Researcher: The target is a cytoplasmic protein from Listeria: MEALYQEIANQVNNVIPEDWSRLLLYSEMDQYRGATFFYYYPVEGKDPIYSLDIEDMEHIDMDEVQNGLSNLNGLLRDLWFLFIDNKQEPWKSLNLSLDSEGKFNIQYSYDDLEKDGYDYIERAKIWKYEKLGILANIKDVSDCKLIEKYKKDASKKK

The starting design is a 69-residue minibinder: MDNKEKFKEIRQLLMFYFGNGPGITPDDPKSKDADKLVNQLKSYKDDPDEEEIEELEEYLKSLIKKYKK

Co-folded model of the target and the binder:
């Protein structure tokens, strides 16, 4: 397991084209499907950078970044299968944080991803709000409505 | 949402629904259909227009429906 954590950390670092201070990674997996993305904070600090936006940066080989993100998703799938191989209940989603000093934290979730009626894109936008404190797009009315609905739903569960 | 953000959402959905399932080979019809969408995405370079985005969304929705699990 620790070897696979190191491979994940190395792959994320290999994809990021600049010095960074902290990153947050999210992954969802099941037997049939799964996706992984992250945000990182550049050392020359401003807003966090979405992993899918790295390919748009100047002097970046888009195919190389896309392959790197595909390989990263493969490592998270290997981690998912490692639970199966160890006869453990496989996680359904995870949150991973890593800083430039090597402080590593991973949190697994086993909750049914569909239980609250959000689809994958909605869950990703909620994650961005919760972890980064940013609305996905302040000008997008549907994103604002989603976050307001989420806040309302979360208050009812308490 | 602008077209660039929609384009990235399509790519993320493509990864989620069609990214490297267990036992899927390049010859599998699901893989071939997903590769066609990937190639179409690459052909739009940086900034597909609204009509191109709608075509990609419709095709992705059709693939999700075709391979629903």
């Amino acid at each position: 397991m620790e070897a696979l954590y190191q491979e994940i950390a190395n792959q994320v670092n290999n994809v990021i084209p600049e010095d960074w201070s902290r990153l947050l990674l999210y992954s969802e997996m099941d037997q049939y499907r799964g996706a992984t993305f992250f945000y990182y904070y550049p050392v020359e600090g401003k807003d966090p950078i979405y992993s899918l936006d790295i390919e748009d940066m100047e002097h970046i080989d888009m195919d190389e970044v896309q392959n790197g993100l595909s390989n990263l998703n493969g490592l998270l799938r290997d981690l998912w299968f490692l639970f199966i191989d160890n006869k453990q209940e496989p996680w359904k989603s995870l949150n991973l944080s890593l800083d430039s000093e090597g402080k590593f934290n991973i949190q697994y979730s086993y909750d049914d991803l569909e239980k609250d009626g959000y689809d994958y894109i909605e869950r990703a936008k909620i994650w961005k709000y919760e972890k980064l404190g940013i609305l996905a797009n302040i000008k997008d009315v549907s994103d604002c409505k989603l976050i307001e609905k989420y806040k309302k739903d979360a208050s009812k569960k308490k | 949402m602008d077209n660039k953000e929609k384009f990235k959402e399509i790519r993320q959905l493509l990864m989620f629904y069609f990214g490297n399932g267990p036992g899927i080979t390049p010859d599998d019809p699901k893989s071939k259909d997903a590769d066609k969408l990937v190639n179409q995405l690459k052909s739009y370079k940086d900034d597909p227009d609204e009509e191109e985005i709608e075509e990609l969304e419709e095709y992705l929705k059709s693939l999700i429906k075709k391979y629903k699990k």

Where do they meet?

Modeller: Mostly along binder helix 1. It runs from the target's acidic Asp53, Glu55 and Asp56, past Leu52, Tyr120 and Ile121, to Arg33, Gly34 and Ala35. The following binder loop reaches target Arg77. All structures and binding effects here are computed, not measured.

Researcher: Take the best design at each point as the template. What does E5K+R11E+F16A do?

Modeller: It is expected to reduce affinity sharply. In helix 1, Glu5 grazes target Asn137, Arg11 pairs with target Glu55, and Phe16 rests against target Arg33, Gly34, Ala35 and Tyr120. The variant cannot be placed reliably, but losing the ring and facing Glu55 with an acid could both hurt.

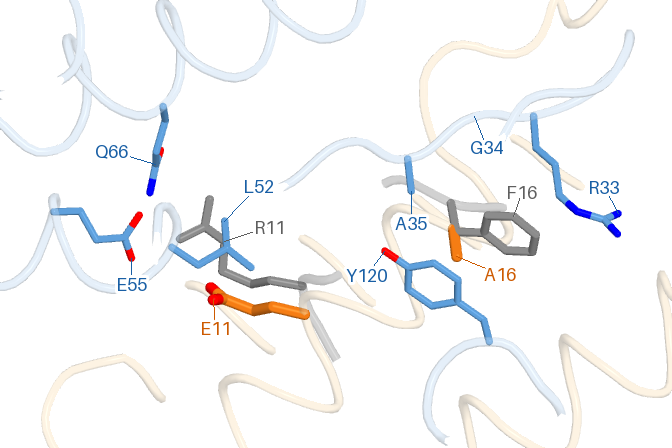
F16A and R11E near target Gly34, Glu55 and Tyr120, with old side chains gray, new ones orange and target residues blue. Here and below, any dashes link polar atoms that lie close in one sampled model; the description keeps to bonds found in a majority of the models.

Researcher: And K4P+R11H+F16V?

Modeller: Again, a large reduction in affinity is predicted, with no dependable pose. Binder Lys4 and Arg11 originally form salt bridges with target Asp56 and Glu55. Both charges largely disappear, proline may disturb helix 1, and valine covers less surface than phenylalanine.

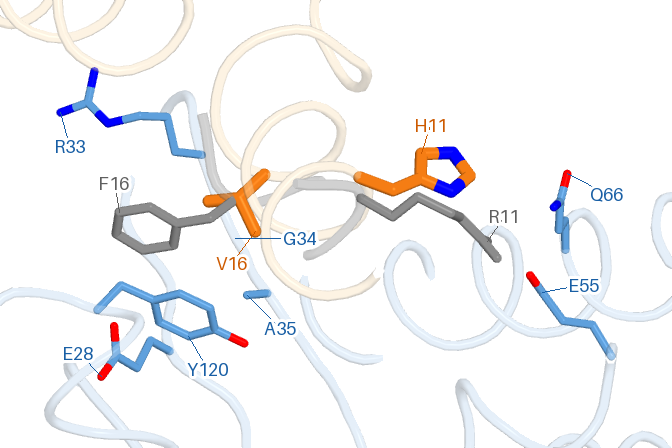
F16V and R11H near target Arg33, Glu55 and Tyr120.

Researcher: What about K8A+P22T?

Modeller: This pair is expected to reduce affinity. In the template, Lys8 bridges to target Asp53 and Asp56 and hydrogen-bonds to the backbone of target Leu52, while loop residue Pro22 touches target Phe81. Alanine probably lacks the reach, though the new arrangement is uncertain.

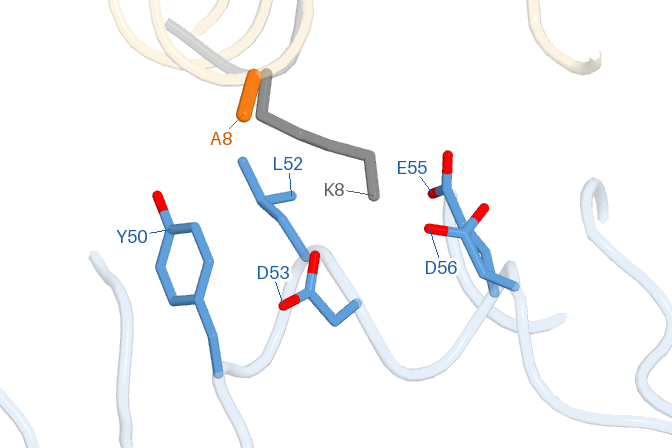
K8A laid onto the template's pose, beside target Leu52, Asp53 and Asp56.

Researcher: How does F16Y+N20S fare?

Modeller: Predicted affinity is about the same, so the template stays. Binder Tyr16 keeps the ring's contacts and the backbone hydrogen bond with target Gly34, adding a hydrogen bond to target Arg123. In the binder loop, Ser20 loses Asn20's backbone hydrogen bond to target Arg77. Gain and loss may cancel.

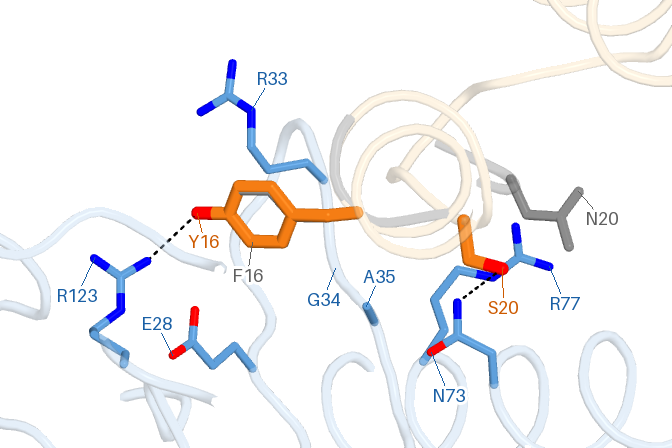
F16Y and N20S with target Gly34, Arg77 and Arg123.

Researcher: And K8V+P22K?

Modeller: Little change in affinity is expected, and neither substitution is kept. Binder Val8 trades lysine's polar bonds for packing against target Tyr50, while Lys22 leaves target Phe81 and only brushes Arg77 and Asp78. Binder Arg11 now bonds to the backbone of target Leu52, which may compensate.

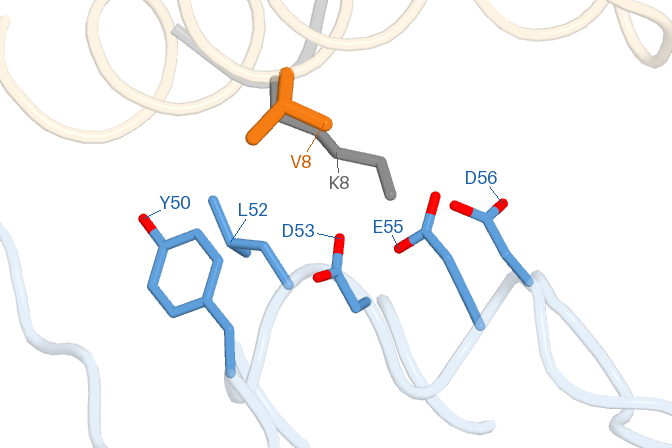
K8V among target Tyr50, Leu52, Asp53 and Asp56.

Researcher: What happens with M1Q+L13H+F16N?

Modeller: Modelled affinity falls steeply, and the binder's placement is unresolved. Its Met1 originally contacts target Asp140 through the backbone, whereas Leu13 lies against target Tyr120 and Ile121. Making both Leu13 and Phe16 polar plausibly spoils the hydrophobic face of helix 1.

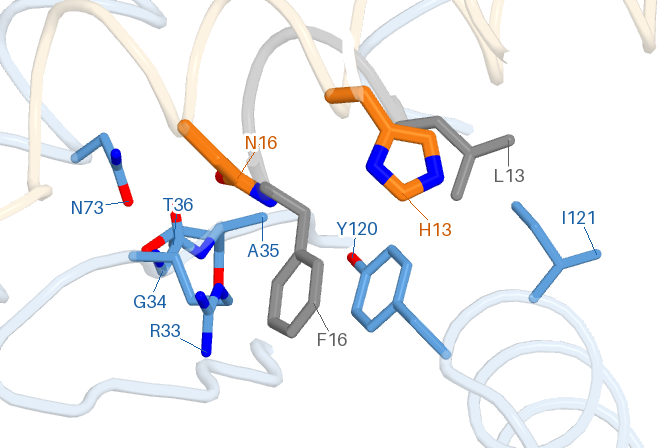
F16N and L13H laid onto the template's pose, near target Ala35, Tyr120 and Ile121.

Researcher: What of K8R+E9D+K42R?

Modeller: These are expected to reduce affinity, despite preserving every charge. In the template, Lys8 meets the acidic patch, Glu9 meets target Ile121 and Lys125, and Lys42 in helix 2 has no stable partner. Side-chain length may matter, but there is no trustworthy pose to show it.

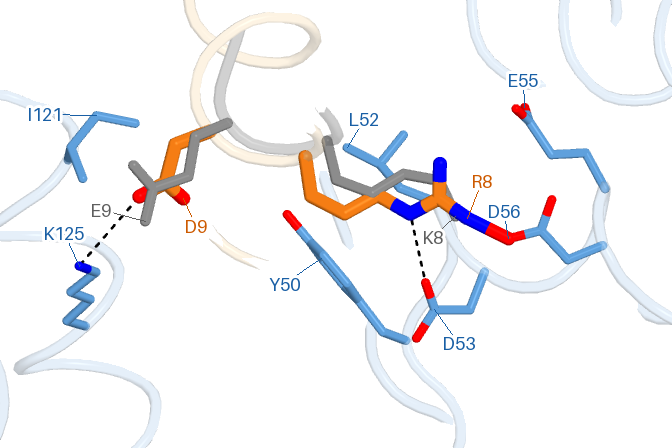
K8R and E9D with target Asp53, Asp56, Ile121 and Lys125.

Researcher: And K4A+K8F+F16P?

Modeller: Much lower affinity is predicted, with no clear binding arrangement. Both binder lysines facing the acidic patch are gone, and proline removes the ring at position 16 and probably distorts the helix where it bonds to target Gly34.

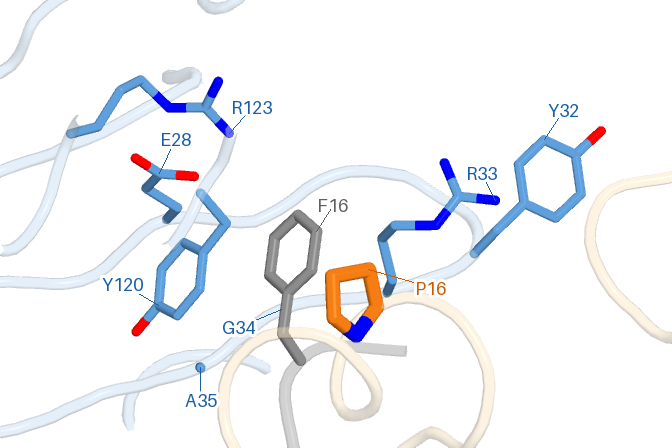
F16P laid onto the template's pose, beside target Arg33, Gly34 and Tyr120.

Researcher: How about E5Y+E9M+R11I?

Modeller: This variant is expected to reduce affinity. Its contacts are uncertain, but these uncharged helix 1 side chains cannot keep the salt bridges to target Lys125 and Glu55. Extra hydrophobic surface apparently does not make up for them.

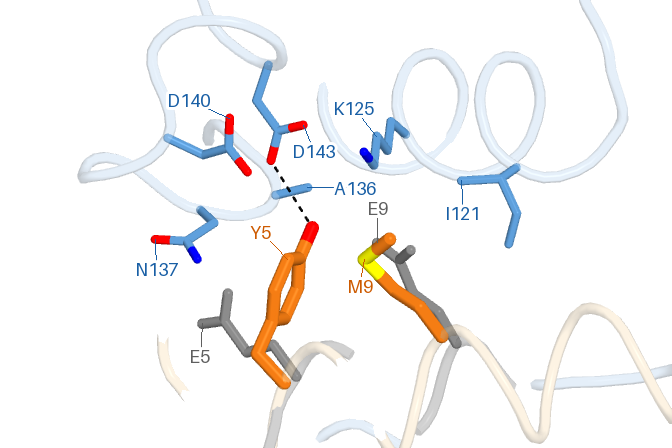
E5Y and E9M near target Ile121, Lys125 and Asn137.

Researcher: And E5W+M15L+N20Q?

Modeller: Expected affinity drops greatly. In the template, Met15 nestles against target Ala35 and Asn73, and Asn20 bonds to target Arg77. Branched leucine or bulky tryptophan might fit poorly, but without a reliable pose the cause stays open.

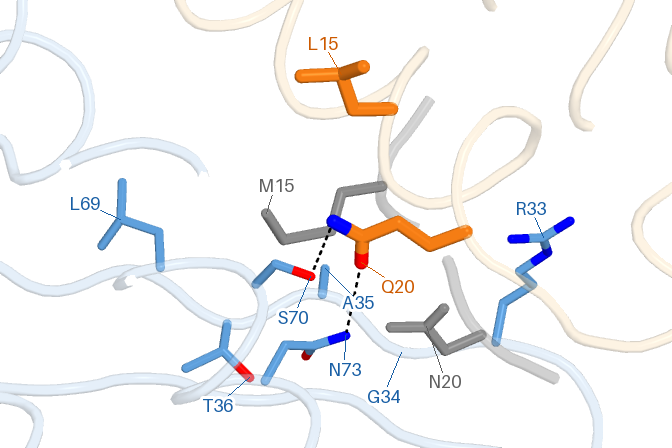
N20Q and M15L near target Ala35, Ser70 and Asn73.

Researcher: What does Q12L+Y17E do?

Modeller: It is expected to enhance affinity and becomes the template. In helix 1, Gln12 touches target Leu52 and hydrogen-bonds to Tyr120; leucine instead sits against target Phe37, Tyr120 and Ile121. Binder Glu17 replaces tyrosine's packing against target Arg33 with a salt bridge. Both seem to suit their surroundings, one nonpolar and one positive, so neither can take sole credit.

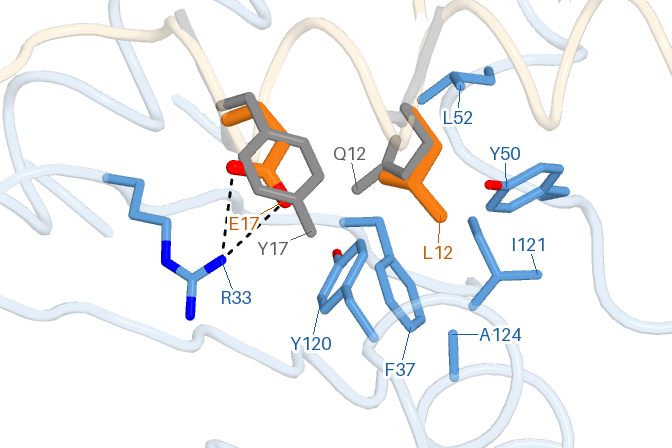
Q12L and Y17E with target Arg33, Phe37, Tyr120 and Ile121.

Researcher: And R11Q+P22G+D28E?

Modeller: Predicted affinity rises, and all three are carried forward. Binder Gln11 holds target Glu55 by a hydrogen bond instead of a salt bridge. In the loop, Gly22 gives up proline's packing against target Gln31 and Phe81, and position 28 has no lasting contact either way. Binder Lys42 now touches target Gln66, but the contacts do not clearly explain the gain.

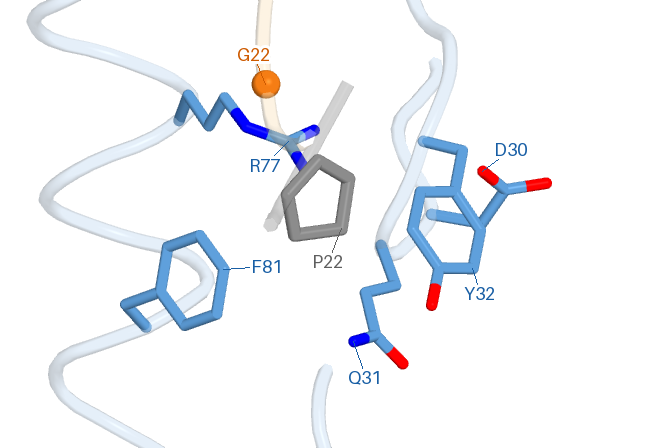
P22G near target Gln31, Tyr32, Arg77 and Phe81.

Researcher: What about E9D+K42H?

Modeller: The pair is expected to reduce affinity and is dropped. Binder Asp9 keeps glutamate's contacts with target Ile121 and Lys125, and His42 hydrogen-bonds to target Gln66 where lysine rests against it. No obvious loss appears, although both variants containing E9D fare worse.

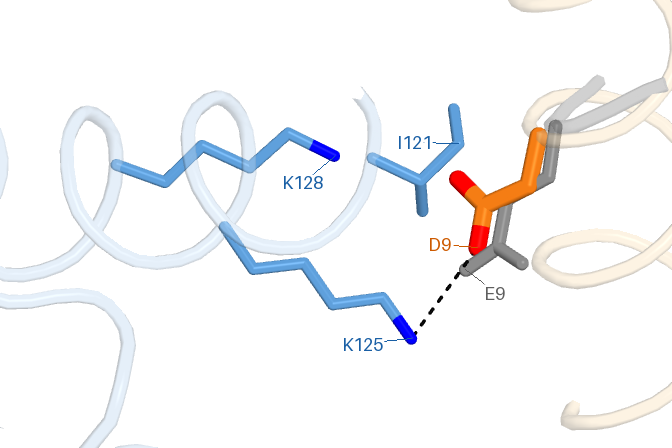
E9D beside target Ile121, Lys125 and Lys128.

Researcher: How does G23R+I24A+T25D fare?

Modeller: It is expected to enhance affinity, giving a new template. None of the three original loop residues holds the target steadily. Arg23 now lies along target Gly74 and Arg77, hydrogen-bonds to the Gly74 backbone and forms a salt bridge with Asp78. Binder Gly21 also gains a backbone bond to target Gly74. Ala24 and Asp25 make no lasting contact, but may help shape the loop.

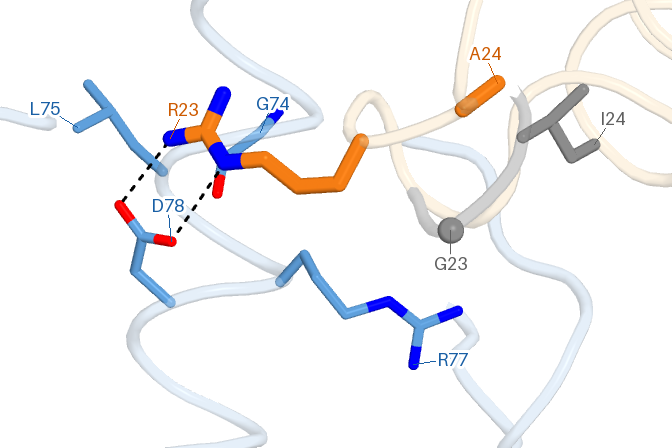
G23R and I24A near target Gly74, Arg77 and Asp78, with the old binder laid onto the new pose.

Researcher: And K45R+K66E?

Modeller: Lower affinity is predicted, so the template stands. Neither original lysine has a stable target partner. Loop residue Arg45 gains salt bridges to target Glu55 and Asp56 and touches Met62, while Glu66 in helix 3 stays unengaged. These contacts leave the decline unexplained; the charge reversal might act within the binder.

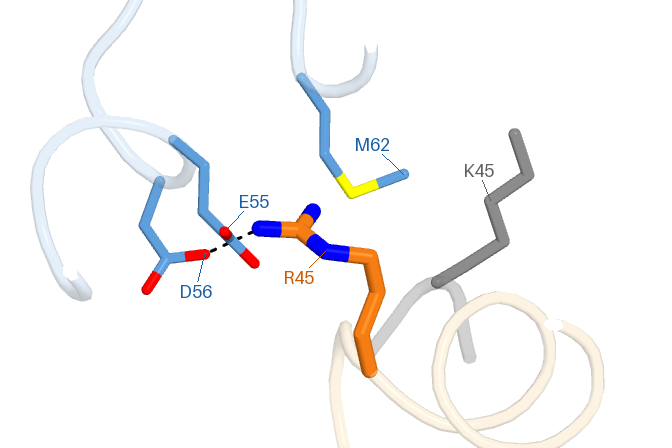
K45R near target Glu55, Asp56 and Met62, with the old binder laid onto the new pose.

Researcher: What does S31I+K45R+K69P do?

Modeller: It is expected to leave affinity essentially unchanged, and is not kept. Binder Arg45 gains contact with target Met62, but Pro69 loses the terminal lysine's contact with target Tyr32, and binder Asn20 loses its bond to target Arg77. Position 31 in helix 2 remains uninvolved. The effects may balance.

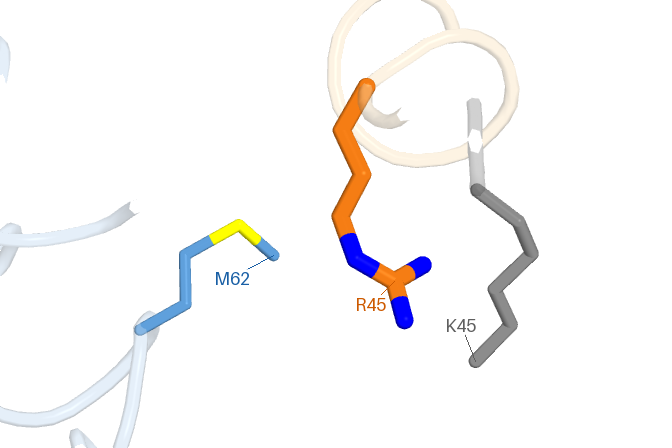
K45R beside target Met62, with the old binder laid onto the new pose.

Researcher: Which design is best overall?

Modeller: The one carrying Q12L+Y17E, R11Q+P22G+D28E and G23R+I24A+T25D. Its interface is modelled with confidence, and its predicted affinity is far above the starting design's. Its sequence is: MDNKEKFKEIQLLLMFEFGNGGRADPDEPKSKDADKLVNQLKSYKDDPDEEEIEELEEYLKSLIKKYKK

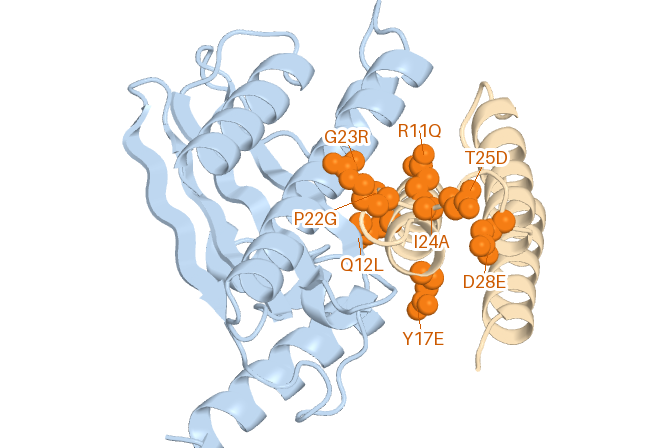
The final complex, with the target pale blue, the binder pale orange and side chains that differ from the start as orange spheres.

Researcher: What does this target want from a binder?

Modeller: The predictions favor a helix with a nonpolar centre: Leu12 and Leu13 against the target surface around Tyr120 and Ile121, Met15 on target Ala35, and an aromatic ring at position 16, whose backbone bonds to target Gly34.

Around it, they favor matched polar groups: binder Lys4 and Lys8 at the acidic patch, Gln11 at target Glu55, Glu9 at target Lys125, Glu17 at target Arg33, and the loop's Arg23 at target Asp78. Position 8 has some latitude, since a variant with valine there holds level.

They argue against a nonaromatic residue at position 16 and, more tentatively, against shortening Glu9, making Leu13 polar or putting proline in helix 1. Each of these appears only alongside other substitutions, so individual effects remain inferences. An added salt bridge alone is no assurance of higher predicted affinity.